# A minibinder for an Acetobacteraceae DUF4142 protein

The target is a DUF4142 domain-containing protein from an Acetobacteraceae bacterium.

Target sequence: MRTTALLAGAIAASLAASAHAQNAPDRNAQSQGAPPAATGRTEESARITGTAGERAEVLKAPEFARLAATGGMFEIQSGRLALDRTQRQELRDFARQMVNDHTRSLDQLRGMMQRDAALHGVQMPQDLDPQRQRWMTQLHAASGKDFDDPYIQSQREALLIEVDMFRNYAEAGDNAQLKQWAGRMLPVLRQQLEKIQSIRPT

Starting binder sequence: MMTEEEFRELQRDLAMVGDYLKGSGEYGRYLKRFALRRLRRAKRRATAPPDKDPKQKALIRIITKRIAELKEALA

Predicted structure:
């Protein structure tokens, strides 16, 4: 399977840039503490999301949906490439899990975006963001025994970020269906992260 | 205070900052804030011991510089 799909994803849409400009008022509003639930400081929440005076960035629903979609696309594309390139059975098994899990979750996300009126104006991205595209370019350039370590490293980094992003949205996201979905996906992402962390580099 | 594993994690985090500083758009902003939270945690761990050798002091200076760069890029 030569993933010509990677080619199709190249330059299409700079969706992230346009959303960025308009949708991030959160850090500007020091009075986010709308009185009630926003003040639910717990020791675990404070430890996870930062200090009470500084909040972890929680994406707005359009931004979260787009970044979750490109994340899933990255995991599917890199997983398919790994199935073609790696000779380590552990990594084949991990890559197959990543393709299957993220195909399912991306399909769920697409369904929610179609059914939820608040998400109808959000275009599904057709291209990876620049960072994930850089990781794919690096993976495509690697062959033989030189493939495995870049794959492991990119997965560790990507999954750390995905866990952080989904946890923050599950805790404080602004769209009820996406928030609930993020909460359901979080244990799946954590298991994937634990799995790749257990796989030794070459 | 820092374990060998924590030090290796820190070195990986520091290596990624240059790449994240180049990032743009909504994902680029998220990556910078993610890195900032991780480096602040690492700085707290590195500064907790009262007696620090020169290598530890140099490390704290590097982390502090990267934190400042990330904060400026997010401003």
């Amino acid at each position: 399977m030569r993933t010509t799909a990677l080619l199709a994803g190249a330059i299409a849409a700079s969706l992230a840039a346009s959303a960025h400009a308009q949708n991030a008022p959160d850090r500007n509003a020091q009075s986010q503490g709308a009185p009630p639930a926003a003040t639910g400081r717990t020791e675990e929440s404070a430890r996870i999301t930062g200090t009470a005076g500084e909040r972890a960035e929680v994406l707005k629903a359009p931004e979260f949906a787009r970044l979750a979609a490109t994340g899933g696309m990255f995991e599917i594309q890199s997983g398919r490439l790994a199935l073609d390139r790696t000779q380590r059975q552990e990594l084949r098994d991990f890559a197959r899990q990543m393709v299957n899990d993220h195909t399912r979750s991306l399909d769920q996300l697409r369904g929610m975006m179609q059914r939820d009126a608040a998400l109808h104006g959000v275009q599904m991205p057709q291209d990876l963001d620049p960072q994930r595209q850089r990781w794919m370019t690096q993976l495509h350039a690697a062959s033989g025994k030189d493939f495995d370590d870049p794959y492991i490293q990119s997965q560790r980094e990507a999954l750390l970020i995905e866990v952080d992003m989904f946890r923050n949205y599950a805790e404080a996201g602004d769209n009820a269906q996406l928030k609930q979905w993020a909460g359901r996906m979080l244990p799946v992402l954590r298991q994937q992260l634990e799995k790749i962390q257990s796989i030794r580099p070459t | 205070m820092m374990t060998e594993e924590e030090f290796r994690e820190l070195q990986r985090d520091l290596a990624m900052v240059g790449d994240y500083l180049k990032g743009s758009g909504e994902y680029g902003r998220y990556l910078k804030r993610f890195a900032l939270r991780r480096l602040r945690r690492a700085k707290r761990r590195a500064t907790a011991p009262p007696d620090k050798d020169p290598k530890q002091k140099a490390l704290i200076r590097i982390i502090t510089k990267r934190i400042a760069e990330l904060k400026e890029a997010l401003a």

Every structure and outcome described here comes from computer prediction, and none from a laboratory measurement.

## Helix 2 near the target's Leu160

Round 1 makes the change F34D in the binder's second helix, and computed binding goes down sharply. In the starting design, Phe34 rests against the target's Leu160, Ile161 and Asp164. With aspartate in its place, the binder no longer has a reliably predicted position on the target. The likely cause is twofold: a broad nonpolar ring is taken away from two aliphatic side chains, and a negative charge arrives beside the target's own Asp164. The binder keeps Phe34.

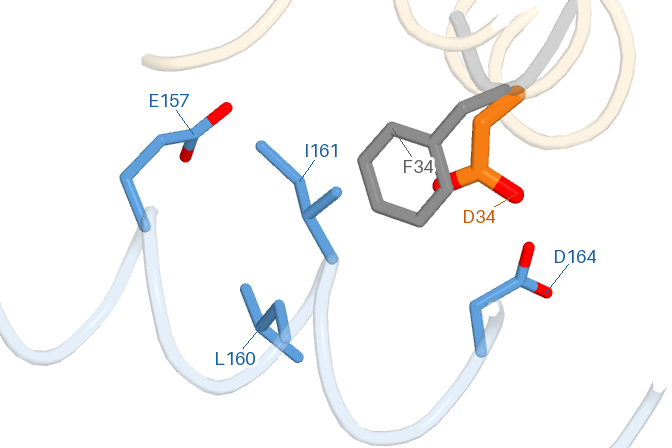
F34D overlaid on the earlier complex near the target's Glu157, Leu160, Ile161 and Asp164, with the old side chain gray, the new one orange and target residues blue. Here and below, any dashes link polar atoms that lie close in one sampled model; some don't hold up in repeat predictions, and the text doesn't count them.

Round 2 tries R38E, one helical turn further along, which is predicted to be tolerated, with no real gain or loss. The binder's Arg38 only grazes the target's Leu160, and glutamate finds no lasting partner. The binder shifts, bringing its Arg37 and Arg40 against the target's Glu54. That even a charge reversal matters so little suggests that position 38 lies at the margin of this interface. The starting design stays in place.

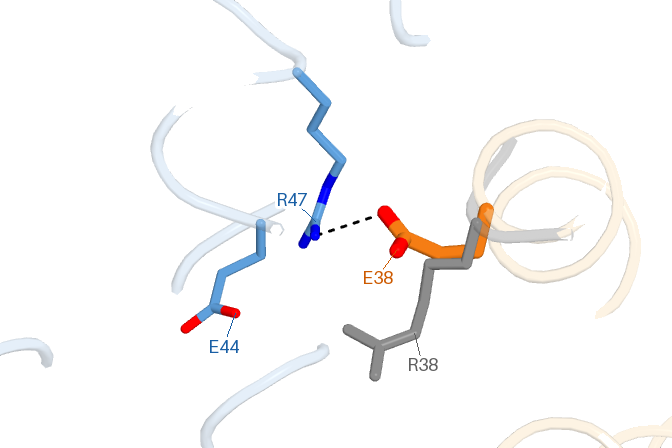
R38E, with the earlier binder overlaid on the new complex and the target's Glu44 and Arg47 drawn.

## Along the length of helix 2

In round 3, E26P leaves computed binding about where it was. The binder's Glu26 has mixed surroundings: it forms a salt bridge with the target's Arg66 and leans on Leu67, but it also lies against Glu63, which carries the same charge. Proline retains only the Glu63 contact. As the binder moves, its Met16 reaches the target's Trp135 and its Arg38 pairs with Glu157, while its Asp19 loses a hydrogen bond to Gln131 and its Tyr27 leaves Gln131 and Ile161. Gains and losses appear to cancel, and the change is not kept.

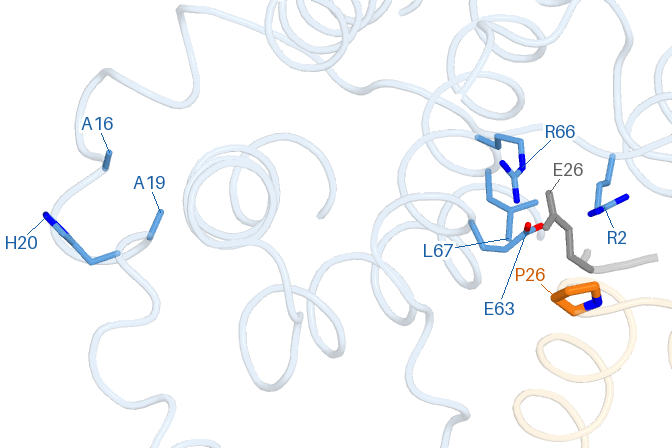
E26P, with target residues including Glu63, Arg66 and Leu67.

R38K, in round 4, is predicted to bind about as well as the starting design. Lysine preserves the positive charge but not arginine's slight touch on the target's Leu160. A small repositioning lets the binder's Tyr20 lie against the target's Glu157. Since lysine and glutamate fare alike, the sign of the charge at position 38 seems unimportant in this design, and arginine remains.

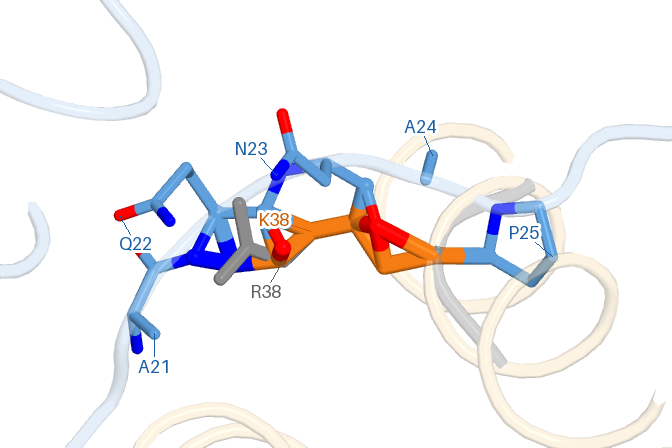
R38K, with the earlier binder overlaid on the new complex beside target residues Ala21 to Pro25.

Round 5 introduces R29H, and computed binding is essentially unchanged. Neither arginine nor histidine at this binder position holds a consistent contact with the target, so there is little to gain or lose directly. The binder's Arg40 picks up the target's Glu54 as the complex adjusts, without evident benefit. The change is set aside.

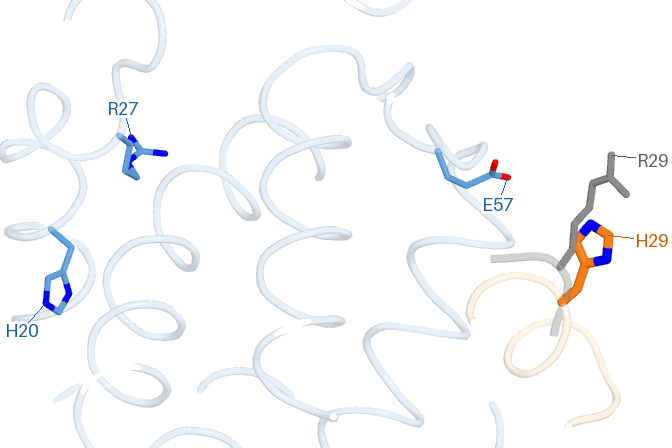
R29H, with the target's His20, Arg27 and Glu57.

The change in round 6, R33A, is expected neither to help nor to hurt. The binder's Arg33 lies against Glu57 in a target loop, and alanine, with only a methyl group, gives up that contact. Meanwhile the binder shifts and its Arg44 forms a salt bridge with the target's Glu54. Either the Glu57 contact is worth little or the new pair makes up for it. Arg33 is retained.

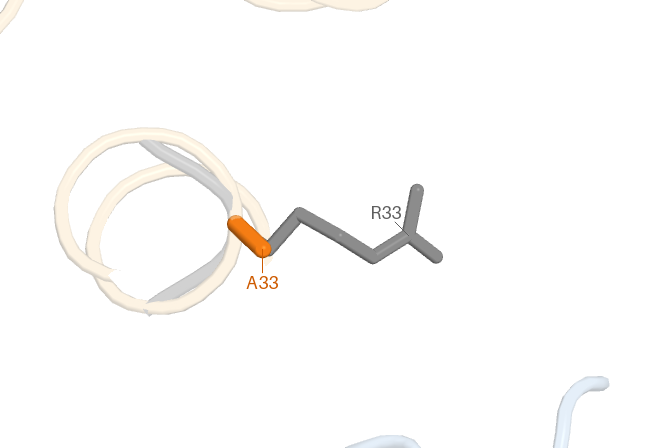
R33A, with the earlier binder overlaid on the new complex and no target residue near enough to draw.

Round 7 brings Y30K, which is predicted to be severely damaging. The binder's Tyr30 uses both sides of tyrosine's chemistry. It nestles against the target's Leu59, Ile161 and Met165, and it hydrogen-bonds to Asp164, Asn168 and the backbone of Asp164 and Met165. With lysine, the prediction cannot settle on a bound arrangement. A positive charge might seem a good match for Asp164, but a flexible chain probably cannot replace a flat ring that covers nonpolar surface while holding a hydroxyl among polar partners. Tyr30 stays.

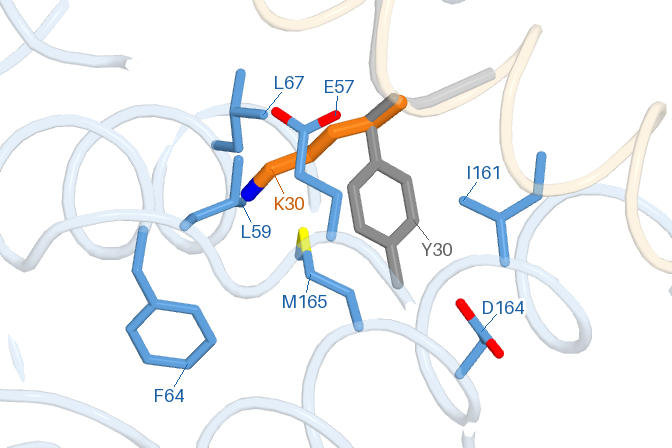
Y30K overlaid on the earlier complex, with target residues including Leu59, Ile161, Asp164 and Met165.

With R38I in round 8, the design is again predicted to bind much like the starting one. A nonpolar side chain could in principle suit the target's Leu160, which arginine brushes, but the shorter isoleucine makes no persistent contact. The binder shifts, and its Glu26 slips off the target's Leu67. Acidic, basic and nonpolar replacements at position 38 have now all made little difference, and none is adopted.

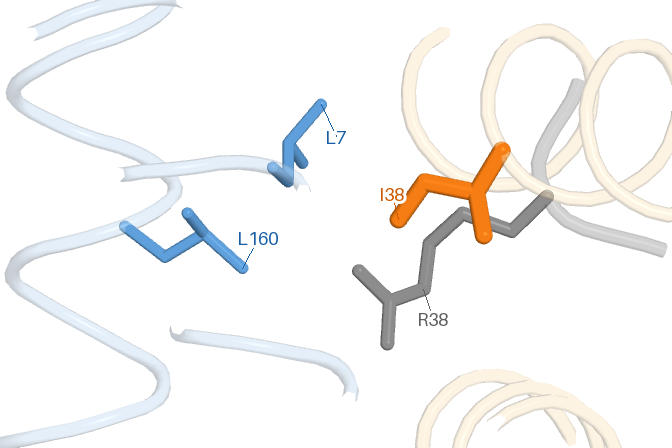
R38I, with the target's Leu7 and Leu160.

## Position 26 and the target's Glu63, Arg66 and Leu67

Round 9 tests E26K, and computed binding goes neither up nor down appreciably. Lysine removes the like-charge encounter with the target's Glu63 and still lies against that residue, but the salt bridge to Arg66 and the contact with Leu67 disappear. Elsewhere the binder's Arg38 pairs with the target's Glu157, while its Asp19 lets go of Gln131 and its Tyr27 of Gln131 and Arg132. With an acid and a base side by side on the target, reversing the binder's charge may simply exchange one conflict for another. The starting design is still the best design so far.

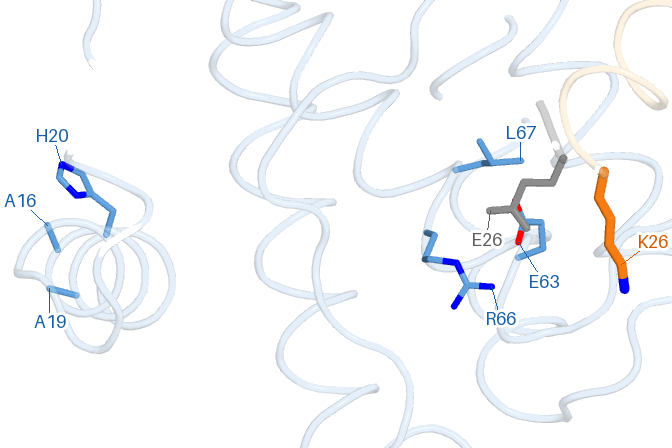
E26K, with target residues including Glu63, Arg66 and Leu67.

E26Y, the change in round 10, is computed to be favorable. Like glutamate, tyrosine lies against the target's Glu63 and Leu67, and it replaces the salt bridge to Arg66 with a hydrogen bond. Removing the negative charge is evidently not enough, because proline and lysine do that too. Tyrosine's advantage may be that it ends the repulsion while still engaging Leu67 and Arg66, both of which those replacements give up. The binder also adopts a different placement, so the benefit may not be wholly local. This becomes the best design so far, and Tyr26 is carried forward.

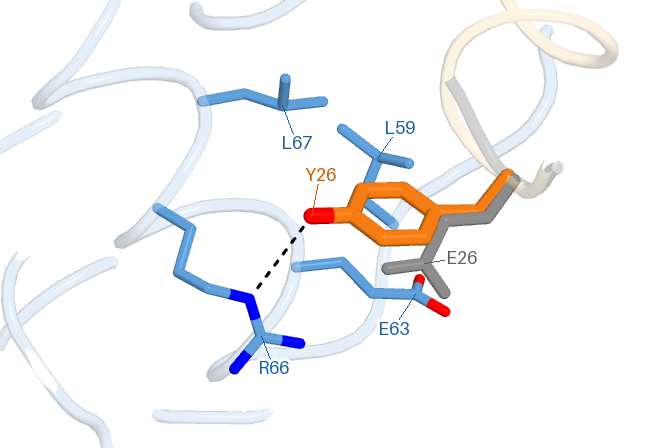
E26Y, with the earlier binder overlaid on the new complex near the target's Leu59, Glu63, Arg66 and Leu67.

## The later turns of helix 2 and the target's loop

Round 11 adds R37V to the Tyr26 design, and the variant is predicted to bind worse. The binder's Arg37 stretches along Glu54 and Ala56 in the target's loop and forms a salt bridge with Asp164, although it also comes near the positively charged Arg167. Valine has no stable target contact, and the binder sits differently. Losing arginine's reach and its charge pairing apparently costs more than is gained by relieving the repulsion from Arg167. Arg37 is kept.

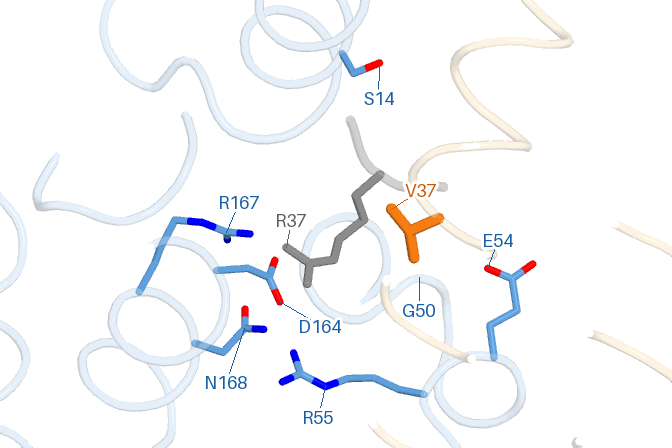
R37V, with target residues including Glu54, Asp164, Arg167 and Asn168.

In round 12, L39M is predicted to be tolerated but brings no advantage. Neither side chain engages the target in a sustained way, although the binder moves somewhat. A neutral result is reasonable for an exchange of similarly sized nonpolar residues outside the contact surface. Leu39 remains.

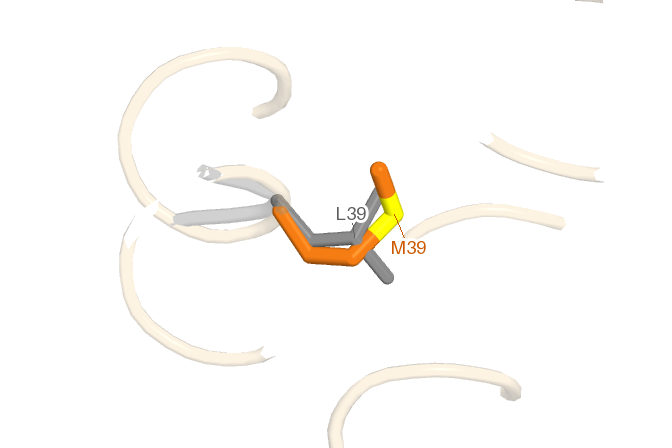
L39M, with the earlier binder overlaid on the new complex and no target residue close enough to show.

Computed binding also holds level with R41M in round 13. The binder's Arg41 has no regular partner, whereas methionine settles against Gly50 and Thr51 in the target's loop. The accompanying shift breaks a salt bridge that the binder's Arg38 makes with the target's Glu157 in the Tyr26 design. The new loop contact may be too slight to matter, or may be offset by that loss. The change is not carried forward.

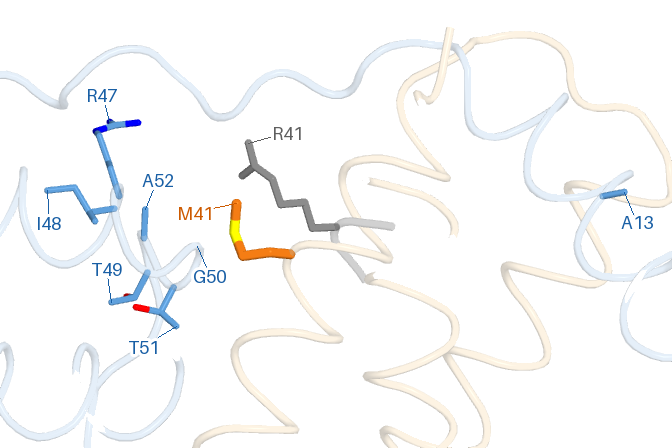
R41M, with target residues including Thr49, Gly50 and Thr51.

## Around the target's Trp135 and Glu157

Round 14 makes the conservative change L31M, which is expected to hurt binding. The binder's Leu31 fits against the target's Gln131 and Ile161. Methionine keeps both partners and also reaches Trp135, so the contacts alone do not explain the decline. The binder takes up a different placement, and one possibility is that branched leucine fits this spot better than a longer, more flexible chain. The best design so far keeps Leu31.

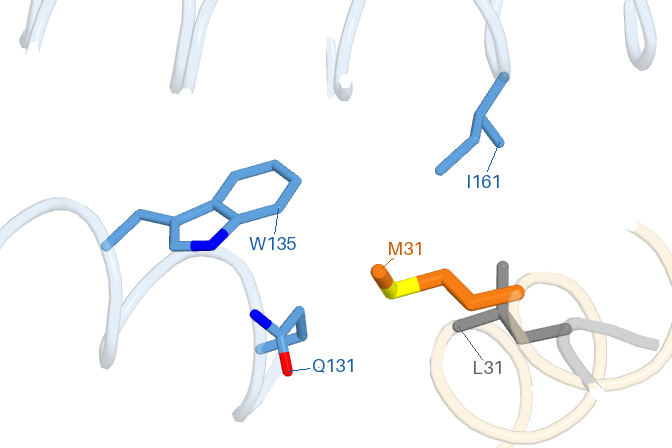
L31M, with the target's Gln131, Trp135 and Ile161.

Round 15 moves to the binder's first helix with M16F, and computed binding goes up. In the best design so far, Met16 lies against the target's Trp135 and Glu157, and phenylalanine has the same partners. A rigid aromatic ring plausibly offers a better surface to the tryptophan and to the nonpolar stem of the glutamate. A shift also brings the binder's Arg12 against the target's Arg156, a contact of uncertain value given their like charges. Phe16 joins Tyr26 in the new best design so far.

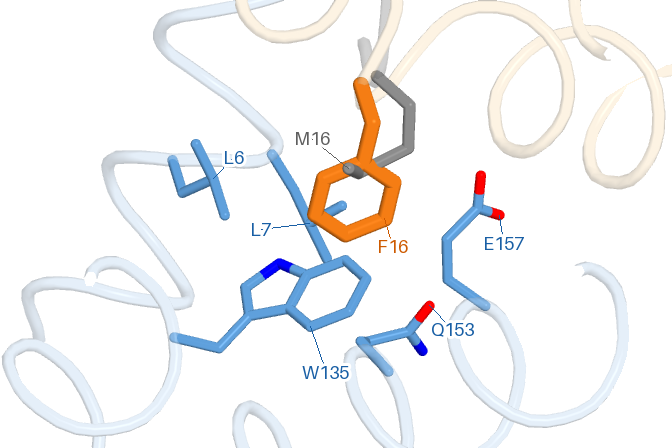
M16F, with the earlier binder overlaid on the new complex and target residues including Trp135, Gln153 and Glu157.

A15L, next door in round 16, is predicted to leave binding about the same. The binder's Ala15 makes no dependable contact, while the larger leucine reaches the target's Gln153 and the binder shifts a little. Setting a nonpolar side chain against a polar residue at the rim probably offers little reward. Ala15 is retained.

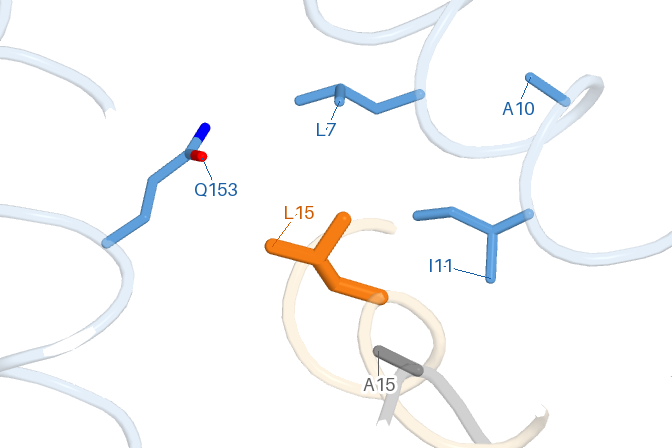
A15L, with the target's Leu7, Ala10, Ile11 and Gln153.

## The complete interface

The best design overall is the one from round 15, carrying E26Y and M16F. It is predicted to bind far better than the starting design, and its interface is modelled with confidence.

Final binder sequence: MMTEEEFRELQRDLAFVGDYLKGSGYYGRYLKRFALRRLRRAKRRATAPPDKDPKQKALIRIITKRIAELKEALA

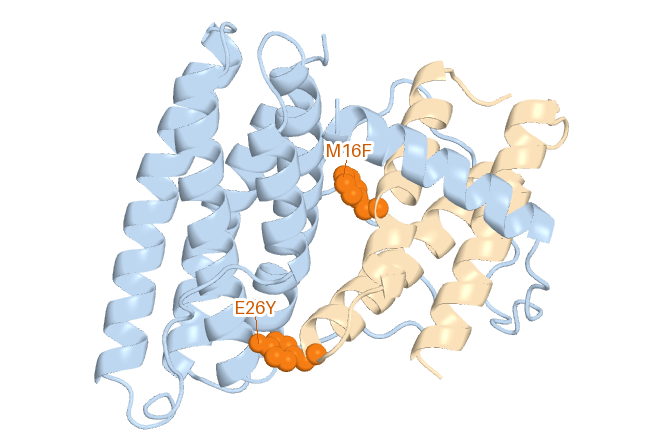
The whole final complex, with the target pale blue, the binder pale orange and the side chains changed by M16F and E26Y as orange spheres.

## What this target wants from a binder

The predictions favor a core of aromatic and aliphatic side chains on the binder's second helix. Tyr30 combines nonpolar contact at the target's Leu59 and Met165 with hydrogen bonds to Asp164 and Asn168. Phe34 covers the target's Leu160 and Ile161, and Leu31 fits against Gln131 and Ile161. Beside them, position 37 is best served, of the two residues tried, by a long, positive arginine that reaches the target's Asp164.

Flanking this core, the predictions favor two more rings: a neutral, hydrogen-bonding tyrosine at binder position 26, against the target's Glu63, Arg66 and Leu67, and phenylalanine at position 16, against Trp135 and Glu157. The binder's Asp19, Tyr20 and Tyr27 also touch the target, but their importance is untested.

Binder positions 15, 29, 33, 38, 39 and 41 accept the replacements tried with little computed effect, although Arg33 and Arg38 form salt bridges in the final model that were absent when those positions were varied. The predictions argue most strongly against exchanging the rings at positions 30 and 34 for charged side chains, and also against shortening Arg37 to valine or replacing Leu31 with methionine.